Substitutions in a nanobody directed at a Tumebacillus DUF1934 protein

Target, a DUF1934 domain-containing protein from Tumebacillus: MEGKLKVAVRVRSQQRAKNGERMTFRTESEGMLYQKGDVLYISYREGEEQGLGQTLTTLRIEGRRVTLIRQGETVMKQSLVKGAEQTGTYKTPHGTFELVTRTSHLVVNMGAQGGTLDALYNLRLAGDKSRIELQVEVKPL

Starting nanobody: QLQLVESGGGLVQAGGSMRLSCAASRNINFNIMGWHRQAPGKQRELVAKISDESTDYADSVKGRFTISRDNTKNTVYLQMNSLKVEDTAVYYCAAVDFASGAFYWGQGTQVTVSS

Predicted starting complex, target first:
């Protein structure tokens, strides 16, 4: 069950608020890719320049489920399942909030040597709604 | 780099009033802004928070403190009335942006309430 691979992780996220406002985030970082049974994990850190502090982000890929876990100043867990609503949590110093995702598009071309993840989902968090496009590229280093 | 910058702290006598301000260095519409405080020897605690839908206060400050924010939603204020010695603390502004998931702290401002 050991087999960690150093990877380059490129993340592009485009977020559109209900009023049409658009924000794009791009990060490029080093991370680790490993597999436990049928589950693939990609972990990487996001820096303070992105406003996330010292955050460890993990993508857990199991079949048709992708789970995003962030651990840092805030703690977040959200799942993406095509065609389904999923409930998650967002814990902050201001309190804990329920988040709900509704995933319309999810394509996972990810294996032990990297690959891509493309998702399109709606996010509802504490009454706010947004539309998220997420693209992740993982390449061996 | 986004920064939250507090102002308005200082020394005040018990029973007095003070207003704290906090502004973001960039124009970001934060979903929730708030104030936390840390008294000597104690853990940081939430004092007040504000969103589009509500305000919320720690029990120890209800009726004495009022949180508000400007129309751009990147500046937050804390009006503190009927101040007590127990309100002595470093006050930290904090903000969360749901779109990015980012949470920001200010550097803090000292409030000292003397008897």
């Amino acid at each position: 069950m050991e087999g960690k691979l150093k990877v380059a992780v490129r993340v592009r996220s485009q977020q559109r608020a209900k009023n049409g406002e658009r924000m794009t985030f791009r990060t490029e970082s080093e991370g680790m890719l490993y597999q436990k049974g049928d589950v693939l994990y990609i972990s990487y850190r996001e820096g303070e320049e992105q406003g996330l502090g010292q955050t460890l982000t993990t993508l857990r890929i199991e079949g048709r489920r992708v789970t995003l876990i962030r651990q840092g100043e805030t703690v977040m867990k959200q799942s993406l399942v095509k065609g389904a609503e999923q409930t998650g949590t967002y814990k902050t110093p201001h309190g804990t909030f329920e988040l709900v995702t509704r995933t319309s598009h999810l394509v996972v071309n990810m294996g032990a040597q990297g690959g891509t993840l493309d998702a399109l989902y709606n996010l509802r968090l504490a009454g706010d709604k947004s539309r998220i496009e997420l693209q992740v590229e993982v390449k061996p280093l | 780099q986004l920064q939250l910058v507090e102002s308005g702290g200082g020394l005040v006598q018990a029973g007095g009033s003070m207003r704290l301000s906090c502004a973001a260095s960039r124009n970001i519409n934060f979903n929730i802004m708030g104030w936390h405080r840390q008294a000597p020897g104690k853990q940081r605690e939430l004092v007040a928070k504000i969103s589009d839908e509500s305000t919320d206060y720690a029990d120890s400050v209800k009726g004495r403190f009022t949180i508000s924010r400007d129309n751009t939603k990147n500046t937050v204020y804390l009006q503190m009335n009927s101040l007590k010695v127990e309100d002595t603390a470093v006050y930290y502004c904090a903000a969360v942006d749901f779109a990015s998931g980012a949470f920001y702290w200010g550097q803090g401002t000292q409030v000292t309430v003397s008897s």

The site combines a target strand surface, including Q15, M23, R70, Y90 and L125, with a target loop carrying T92, P93 and H94. The binder's CDR3 lies against the strands, while CDR and framework residues surround the loop. Numbering runs sequentially along each chain rather than following an antibody scheme, and residues belong to the binder unless assigned to the target. All structures and outcomes described here come from computation rather than measurement.

Design 1 makes I32T/A99V in the starting nanobody. I32 in CDR1 rests against target H94 and F97, while A99 in CDR3 touches target M23 and forms a backbone hydrogen bond to target Q15. What the pair does to predicted binding is weaken it. No reliable complex emerges, but the smaller, polar threonine may cover the target's rings poorly.

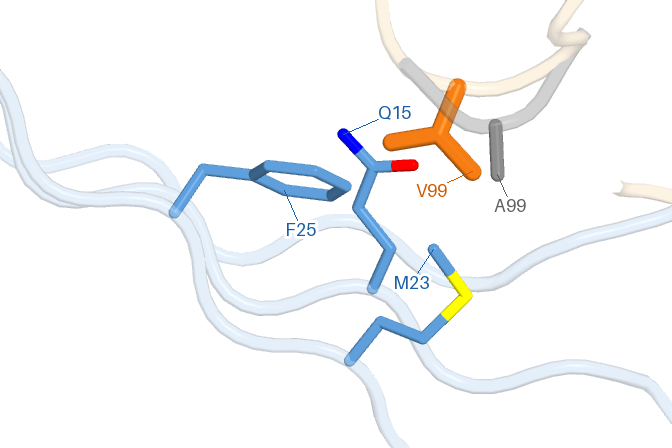
A99V overlaid on the earlier pose near target Q15, M23 and F25, with the old side chain gray, the new one orange and target residues blue. The close-ups each come from a single predicted structure, whose polar contacts are dashed; the text follows the consensus of the predictions, so the two can differ.

Design 2 carries V96L/Y104W in CDR3, where V96 contacts target Y90 and Y104 grazes target Q50 and G51. These substitutions render the binder about as potent as before in the prediction, and neither is kept. L96 also reaches target T92, and W104 settles against target Q50 and G51. Repulsion between E53 and target D128, now close together, may offset the added packing.

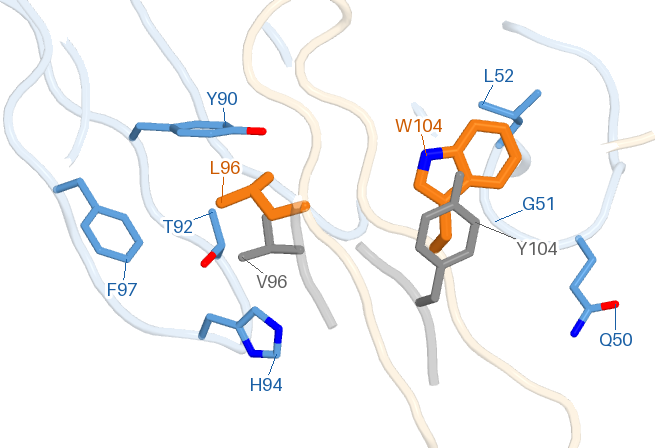
V96L/Y104W with target Q50, G51, Y90 and T92.

Design 3 is N31L/E53D/A99P. N31 hydrogen-bonds to target D128, E53 in CDR2 skims target A126 and G127, and A99 meets target Q15 and M23. Should these substitutions be made, recognition is expected to continue essentially unaltered. L31 gives up its contact, but P99 touches target Q15 and hydrogen-bonds through its backbone to target R70. N27 and F30 also gain contacts, so the changes plausibly balance.

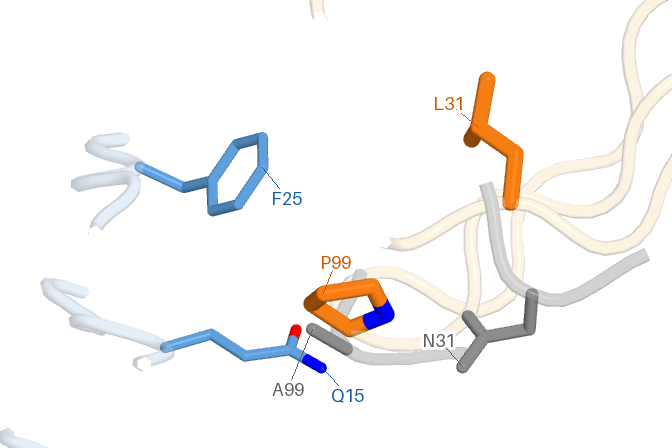
A99P and N31L with target Q15 and F25, the old binder overlaid on the new pose.

Design 4, E53G/S100L, alters the peripheral E53 along with S100, which lies against target F25 and makes a backbone hydrogen bond to target R70. When it comes to this pair, modelled binding gets worse. The placement is uncertain, although leucine could be too bulky for the space beside target F25.

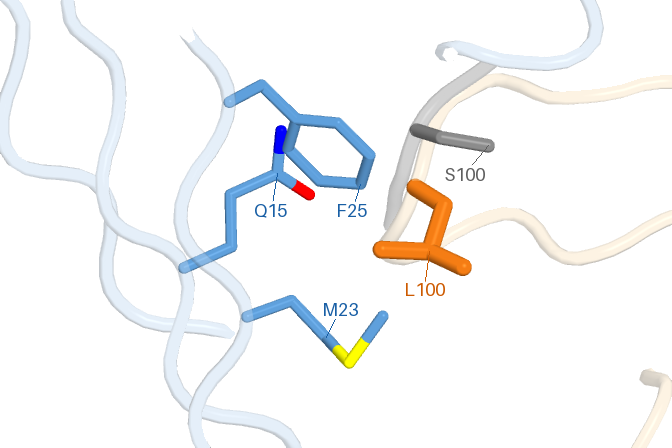
S100L with target Q15, M23 and F25.

Design 5, I32T/A99L, replaces the isoleucine beside target H94 and F97 and the alanine beside target Q15 and M23. Next to the best design so far, still the starting nanobody, it is predicted to bind worse. No dependable arrangement is found. Both designs containing T32 fall behind, which casts suspicion on threonine without isolating it.

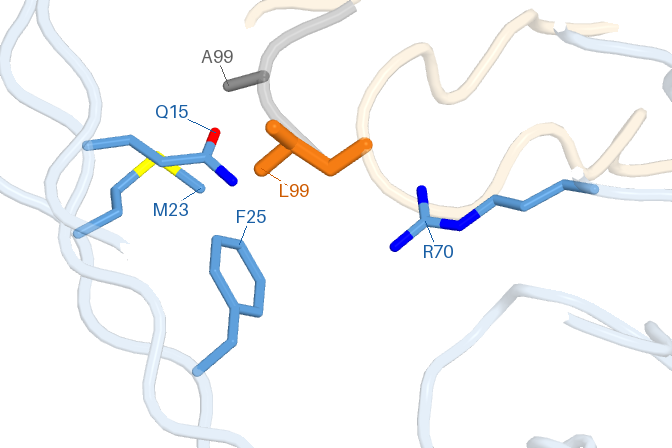
A99L overlaid on the earlier pose near target Q15, M23, F25 and R70.

Design 6 introduces G34N/E53I. G34 in CDR1 lies just within reach of target H94, as E53 does of target A126 and G127. The computed effect is to weaken binding. The complex is not modelled with confidence, but a side chain at position 34 might crowd the target loop.

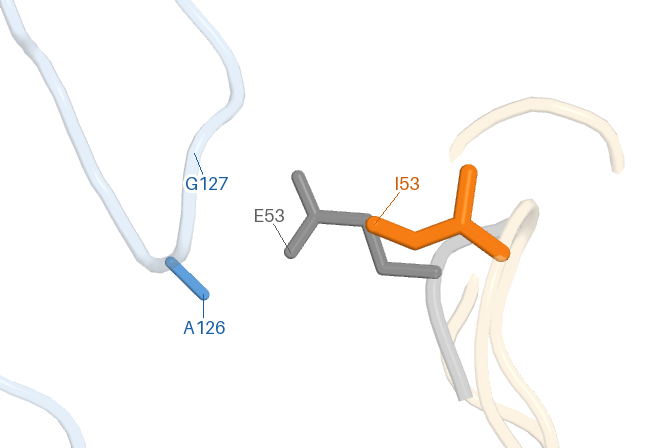
E53I overlaid on the earlier pose near target A126 and G127.

Design 7, G34E/A99Q, changes the same glycine near target H94 and the alanine at target Q15 and M23. This renders the binder less potent in the prediction. New contacts cannot be assigned, though forcing a charged glutamate into space left by glycine could be costly.

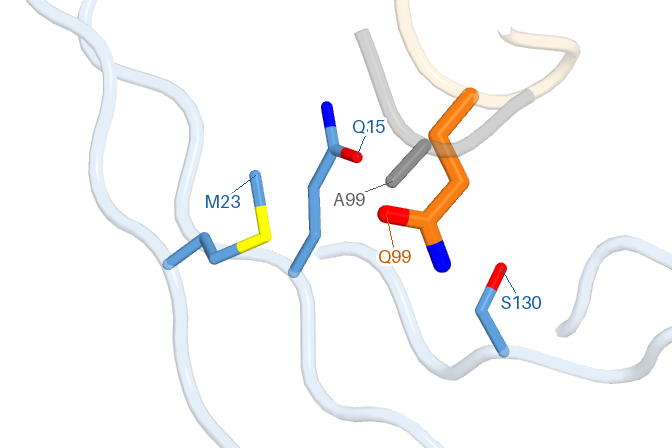
A99Q overlaid on the earlier pose near target Q15, M23 and S130.

Design 8 is V96Y/A99S, affecting CDR3 contacts with target Y90, Q15 and M23. With both substitutions made, recognition is expected to deteriorate. The binder finds no convincing placement. Since leucine at position 96 is tolerated in design 2, tyrosine may exceed the available room, but the serine could also contribute.

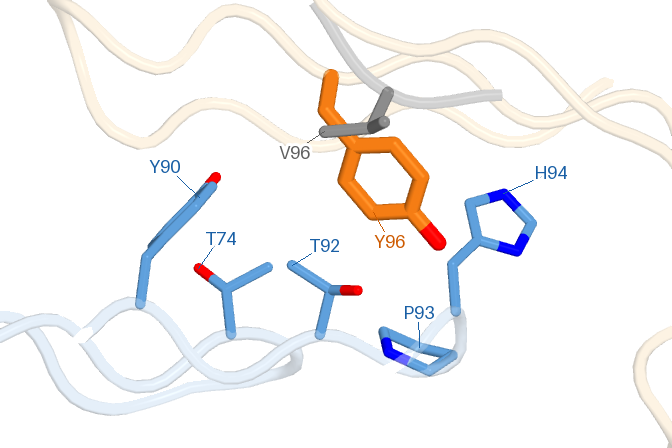
V96Y with target T74, Y90, T92, P93 and H94.

Design 9 combines N29R/A99V. N29 in CDR1 has no consistent partner, whereas A99 meets target Q15 and M23. For this pair, predicted binding gets far better, and it becomes the best design so far. R29 forms a salt bridge with target E21, V99 rests on target Q15, and F30 gains contact with target Q15, A17 and M23. The N31 hydrogen bond to target D128 and the F98 contact with target A126 are lost. Charge pairing and broader CDR1 packing probably outweigh these losses, although neither substitution is tested alone.

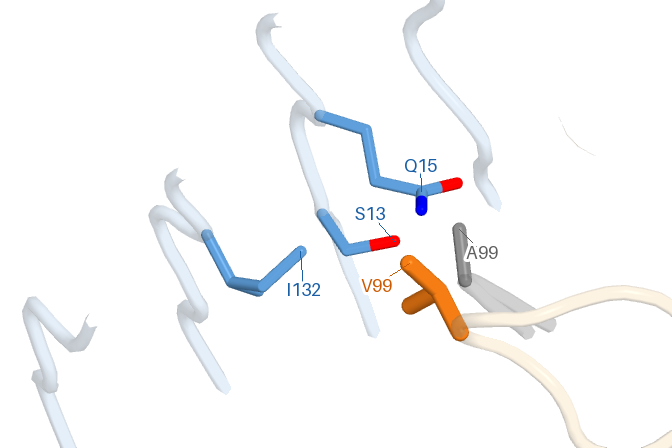
A99V with target S13, Q15 and I132, the old binder overlaid on the new pose.

Design 10 adds S51L/E53G/S100G to design 9. In that parent, S51 hydrogen-bonds to target A126 and D128, E53 contacts target G127 and D128, and S100 engages target F25 and R70. Relative to the best design so far, the variant is modelled to bind worse. L51 touches the same partners without hydrogen bonds, both glycines largely disengage, and backbone bonds from G34 and D52 disappear. The thinner polar network is a likely cause.

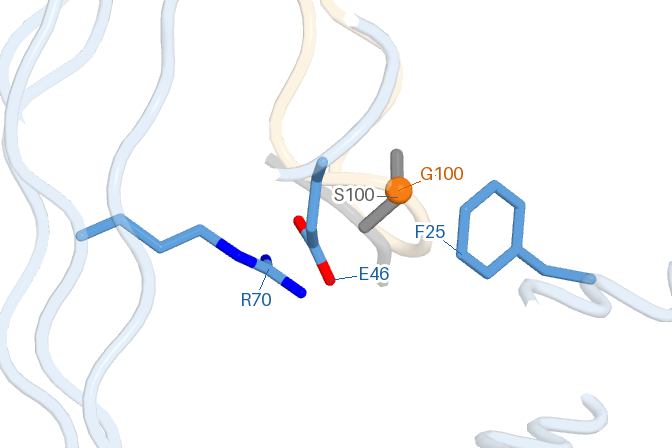
S100G with target F25, E46 and R70.

Design 11 is R29K/A95I/F98Y. R29 pairs with target E21, A95 grazes target H94, and F98 sits against target Q15, L125 and D128. What this set does to predicted binding is weaken it greatly. No trustworthy complex is available to explain why. A tyrosine hydroxyl might suit the surface at target L125 poorly, and isoleucine might distort the base of CDR3.

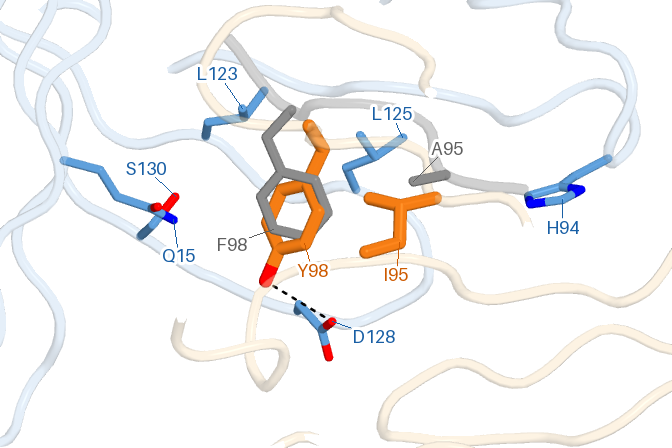
F98Y and A95I with target Q15, H94, L123, L125 and D128.

Design 12 carries I32L/M33F/E53L. I32 contacts target H94, F97, L125 and A126, M33 only brushes target H94, and E53 adjoins target G127 and D128. The substitutions leave the modelled binder less potent. L32 retains only the packing against target H94 and F97, F33 adds nothing, and L53 withdraws. Positions 32 and 53 both lose backbone hydrogen bonds, suggesting that fit matters more here than hydrophobicity alone.

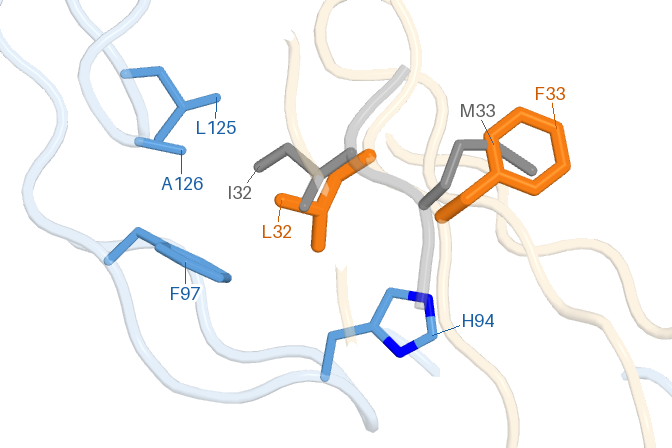
I32L and M33F with target H94, F97, L125 and A126.

Design 13 makes G34N/D52R/F98Q. The backbones of G34 and D52 hydrogen-bond to target H94 and D128, respectively, and F98 covers target Q15, L125 and D128. Should all three be replaced, recognition is expected to deteriorate sharply. The geometry is unresolved, but crowding at position 34 and loss of the nonpolar ring at 98 are both plausible causes.

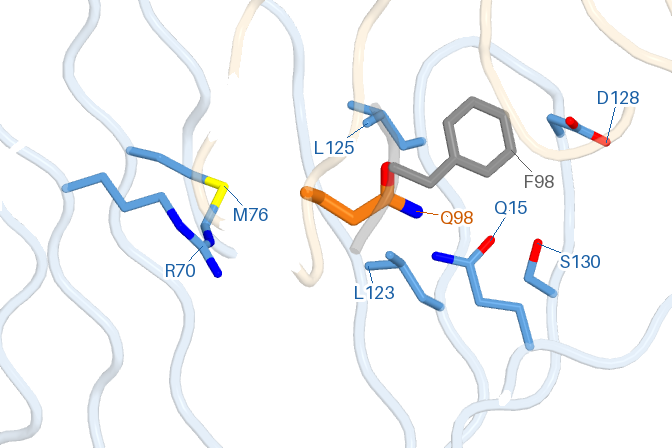
F98Q with target Q15, R70, M76, L123 and L125.

Design 14, R29Y/F103Y, changes the arginine paired with target E21 and the CDR3 phenylalanine lying across target E73, T74, T92, P93 and H94. In this case, computed binding gets worse. Y29 touches target A17, N19 and E21 but cannot form a salt bridge. Y103 keeps only target E73 and P93, and W105 loses its hydrogen bond to target E73. Lost charge pairing and poorer loop coverage may both matter.

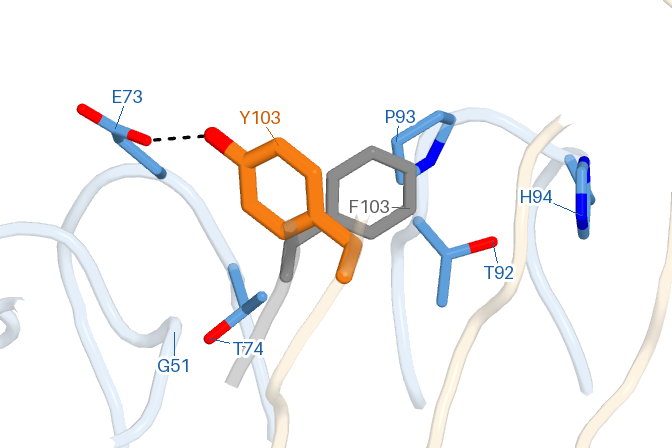
F103Y with target E73, T74, T92, P93 and H94.

Design 15 is R26Y/Y104L. R26 in CDR1 leans on target M23, and Y104 scarcely reaches target L52. Next to the best design so far, the variant is predicted to bind about equally well, so design 9 stands. Y26 disengages, but N27 takes up target M23, while L104 and L2 meet target L52. These gains seem to offset the losses, which include the F103 contact with target H94.

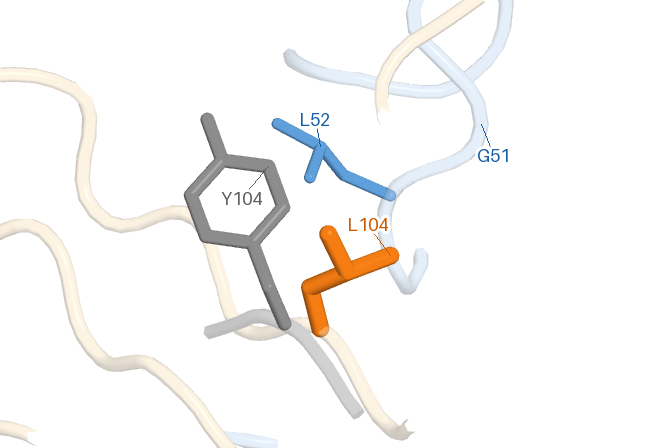
Y104L with target G51 and L52.

Design 16 introduces E53D/G101S. E53 contacts target G127 and the like-charged target D128, and the G101 backbone hydrogen-bonds to target T74 and Y90. The predicted effect is to leave binding roughly as it is. D53 loses its packing while remaining near the negative charge. S101 keeps the bond to target T74 and trades the other for packing against target R70 and Y90, perhaps compensating.

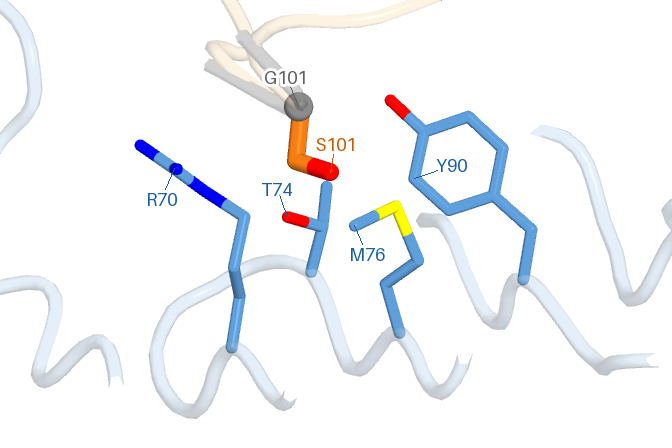
G101S with target R70, T74, M76 and Y90.

Design 17, S51Y/F103M, replaces the serine bonded to target A126 and D128 and the phenylalanine spanning target E73, T74 and T92 to H94. The pair renders the binder more potent in the prediction and is carried forward. Y51 lies against target L125, A126 and D128 while still hydrogen-bonding to that aspartate, with which R29 now forms a salt bridge. M103 touches only target E73 and P93. The gains around target D128 may outweigh the reduced loop contact, though the substitutions are not separated.

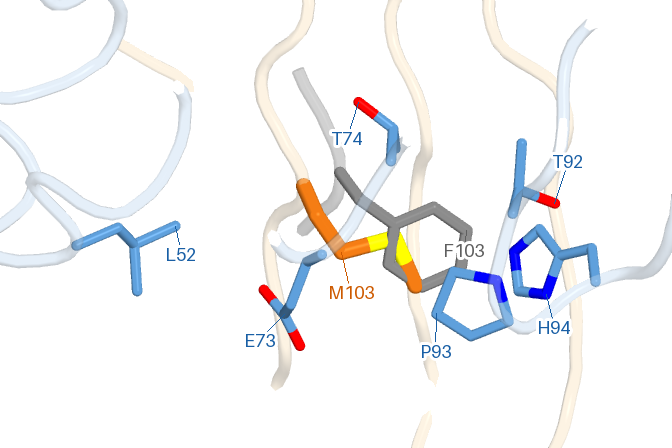
F103M with target E73, T74, T92, P93 and H94.

Design 18 applies D52G/V96A/M103F to design 17. D52 sits against the similarly charged target D128, V96 contacts target Y90, T92 and H94, and M103 touches target E73 and P93. With these substitutions made, recognition is expected to improve, and all three are kept. G52 removes the charge conflict, A96 still meets target Y90 and T92, and F103 regains target T74, T92 and H94. F98 adds contact with target L125 and a backbone bond to target Y90, while Y51 and D97 each lose a hydrogen bond. Reduced repulsion and restored aromatic packing are plausible joint explanations.

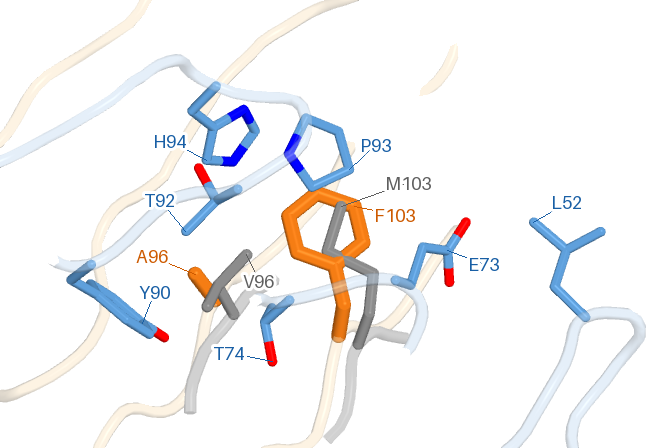
M103F and V96A with target E73, T74, Y90, T92, P93 and H94.

Design 18 is the best overall. It differs from the start by N29R/S51Y/D52G/V96A/A99V, has a confidently modelled interface and is predicted to bind far better.

Its sequence: QLQLVESGGGLVQAGGSMRLSCAASRNIRFNIMGWHRQAPGKQRELVAKIYGESTDYADSVKGRFTISRDNTKNTVYLQMNSLKVEDTAVYYCAAADFVSGAFYWGQGTQVTVSS

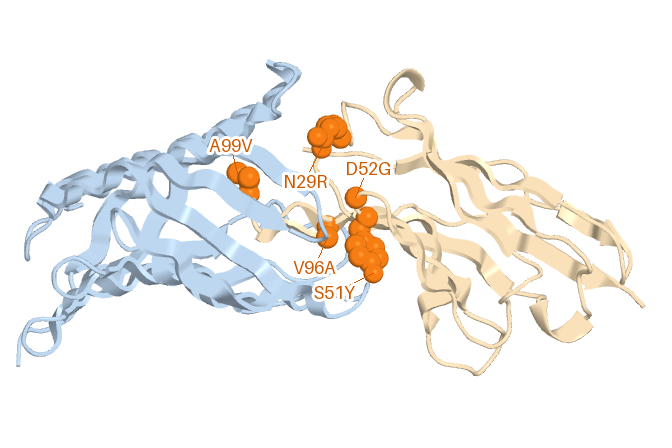
The whole final complex, with the target pale blue, the binder pale orange and side chains that differ from the start as orange spheres.

The predictions favor a binder that encloses the target loop at P93 and H94 while covering the adjoining strands. At the loop, they favor isoleucine at 32, glycine at 34 and phenylalanine at 103, supported by hydrogen bonds from H36 and K49 to target H94 and from W105 to target E73. On the strands, they favor nonpolar rings at 30 and 98, with F30 spread over target Q15, A17 and M23 and F98 set among target M76, Y90, L123, L125 and I132. Around the acidic target E21 and D128, the preferred combination is arginine at 29, tyrosine at 51 and an uncharged glycine at 52. Compact side chains suit 96 and 99 to 101, while 26 and 104 appear tolerant.

Because every substitution is assessed in combination, these preferences remain inferences. The predictions argue against adding a side chain at 34, reshaping 32, placing polar groups on 98 or 103, putting tyrosine at 96 or leucine at 100, and giving up the arginine at 29.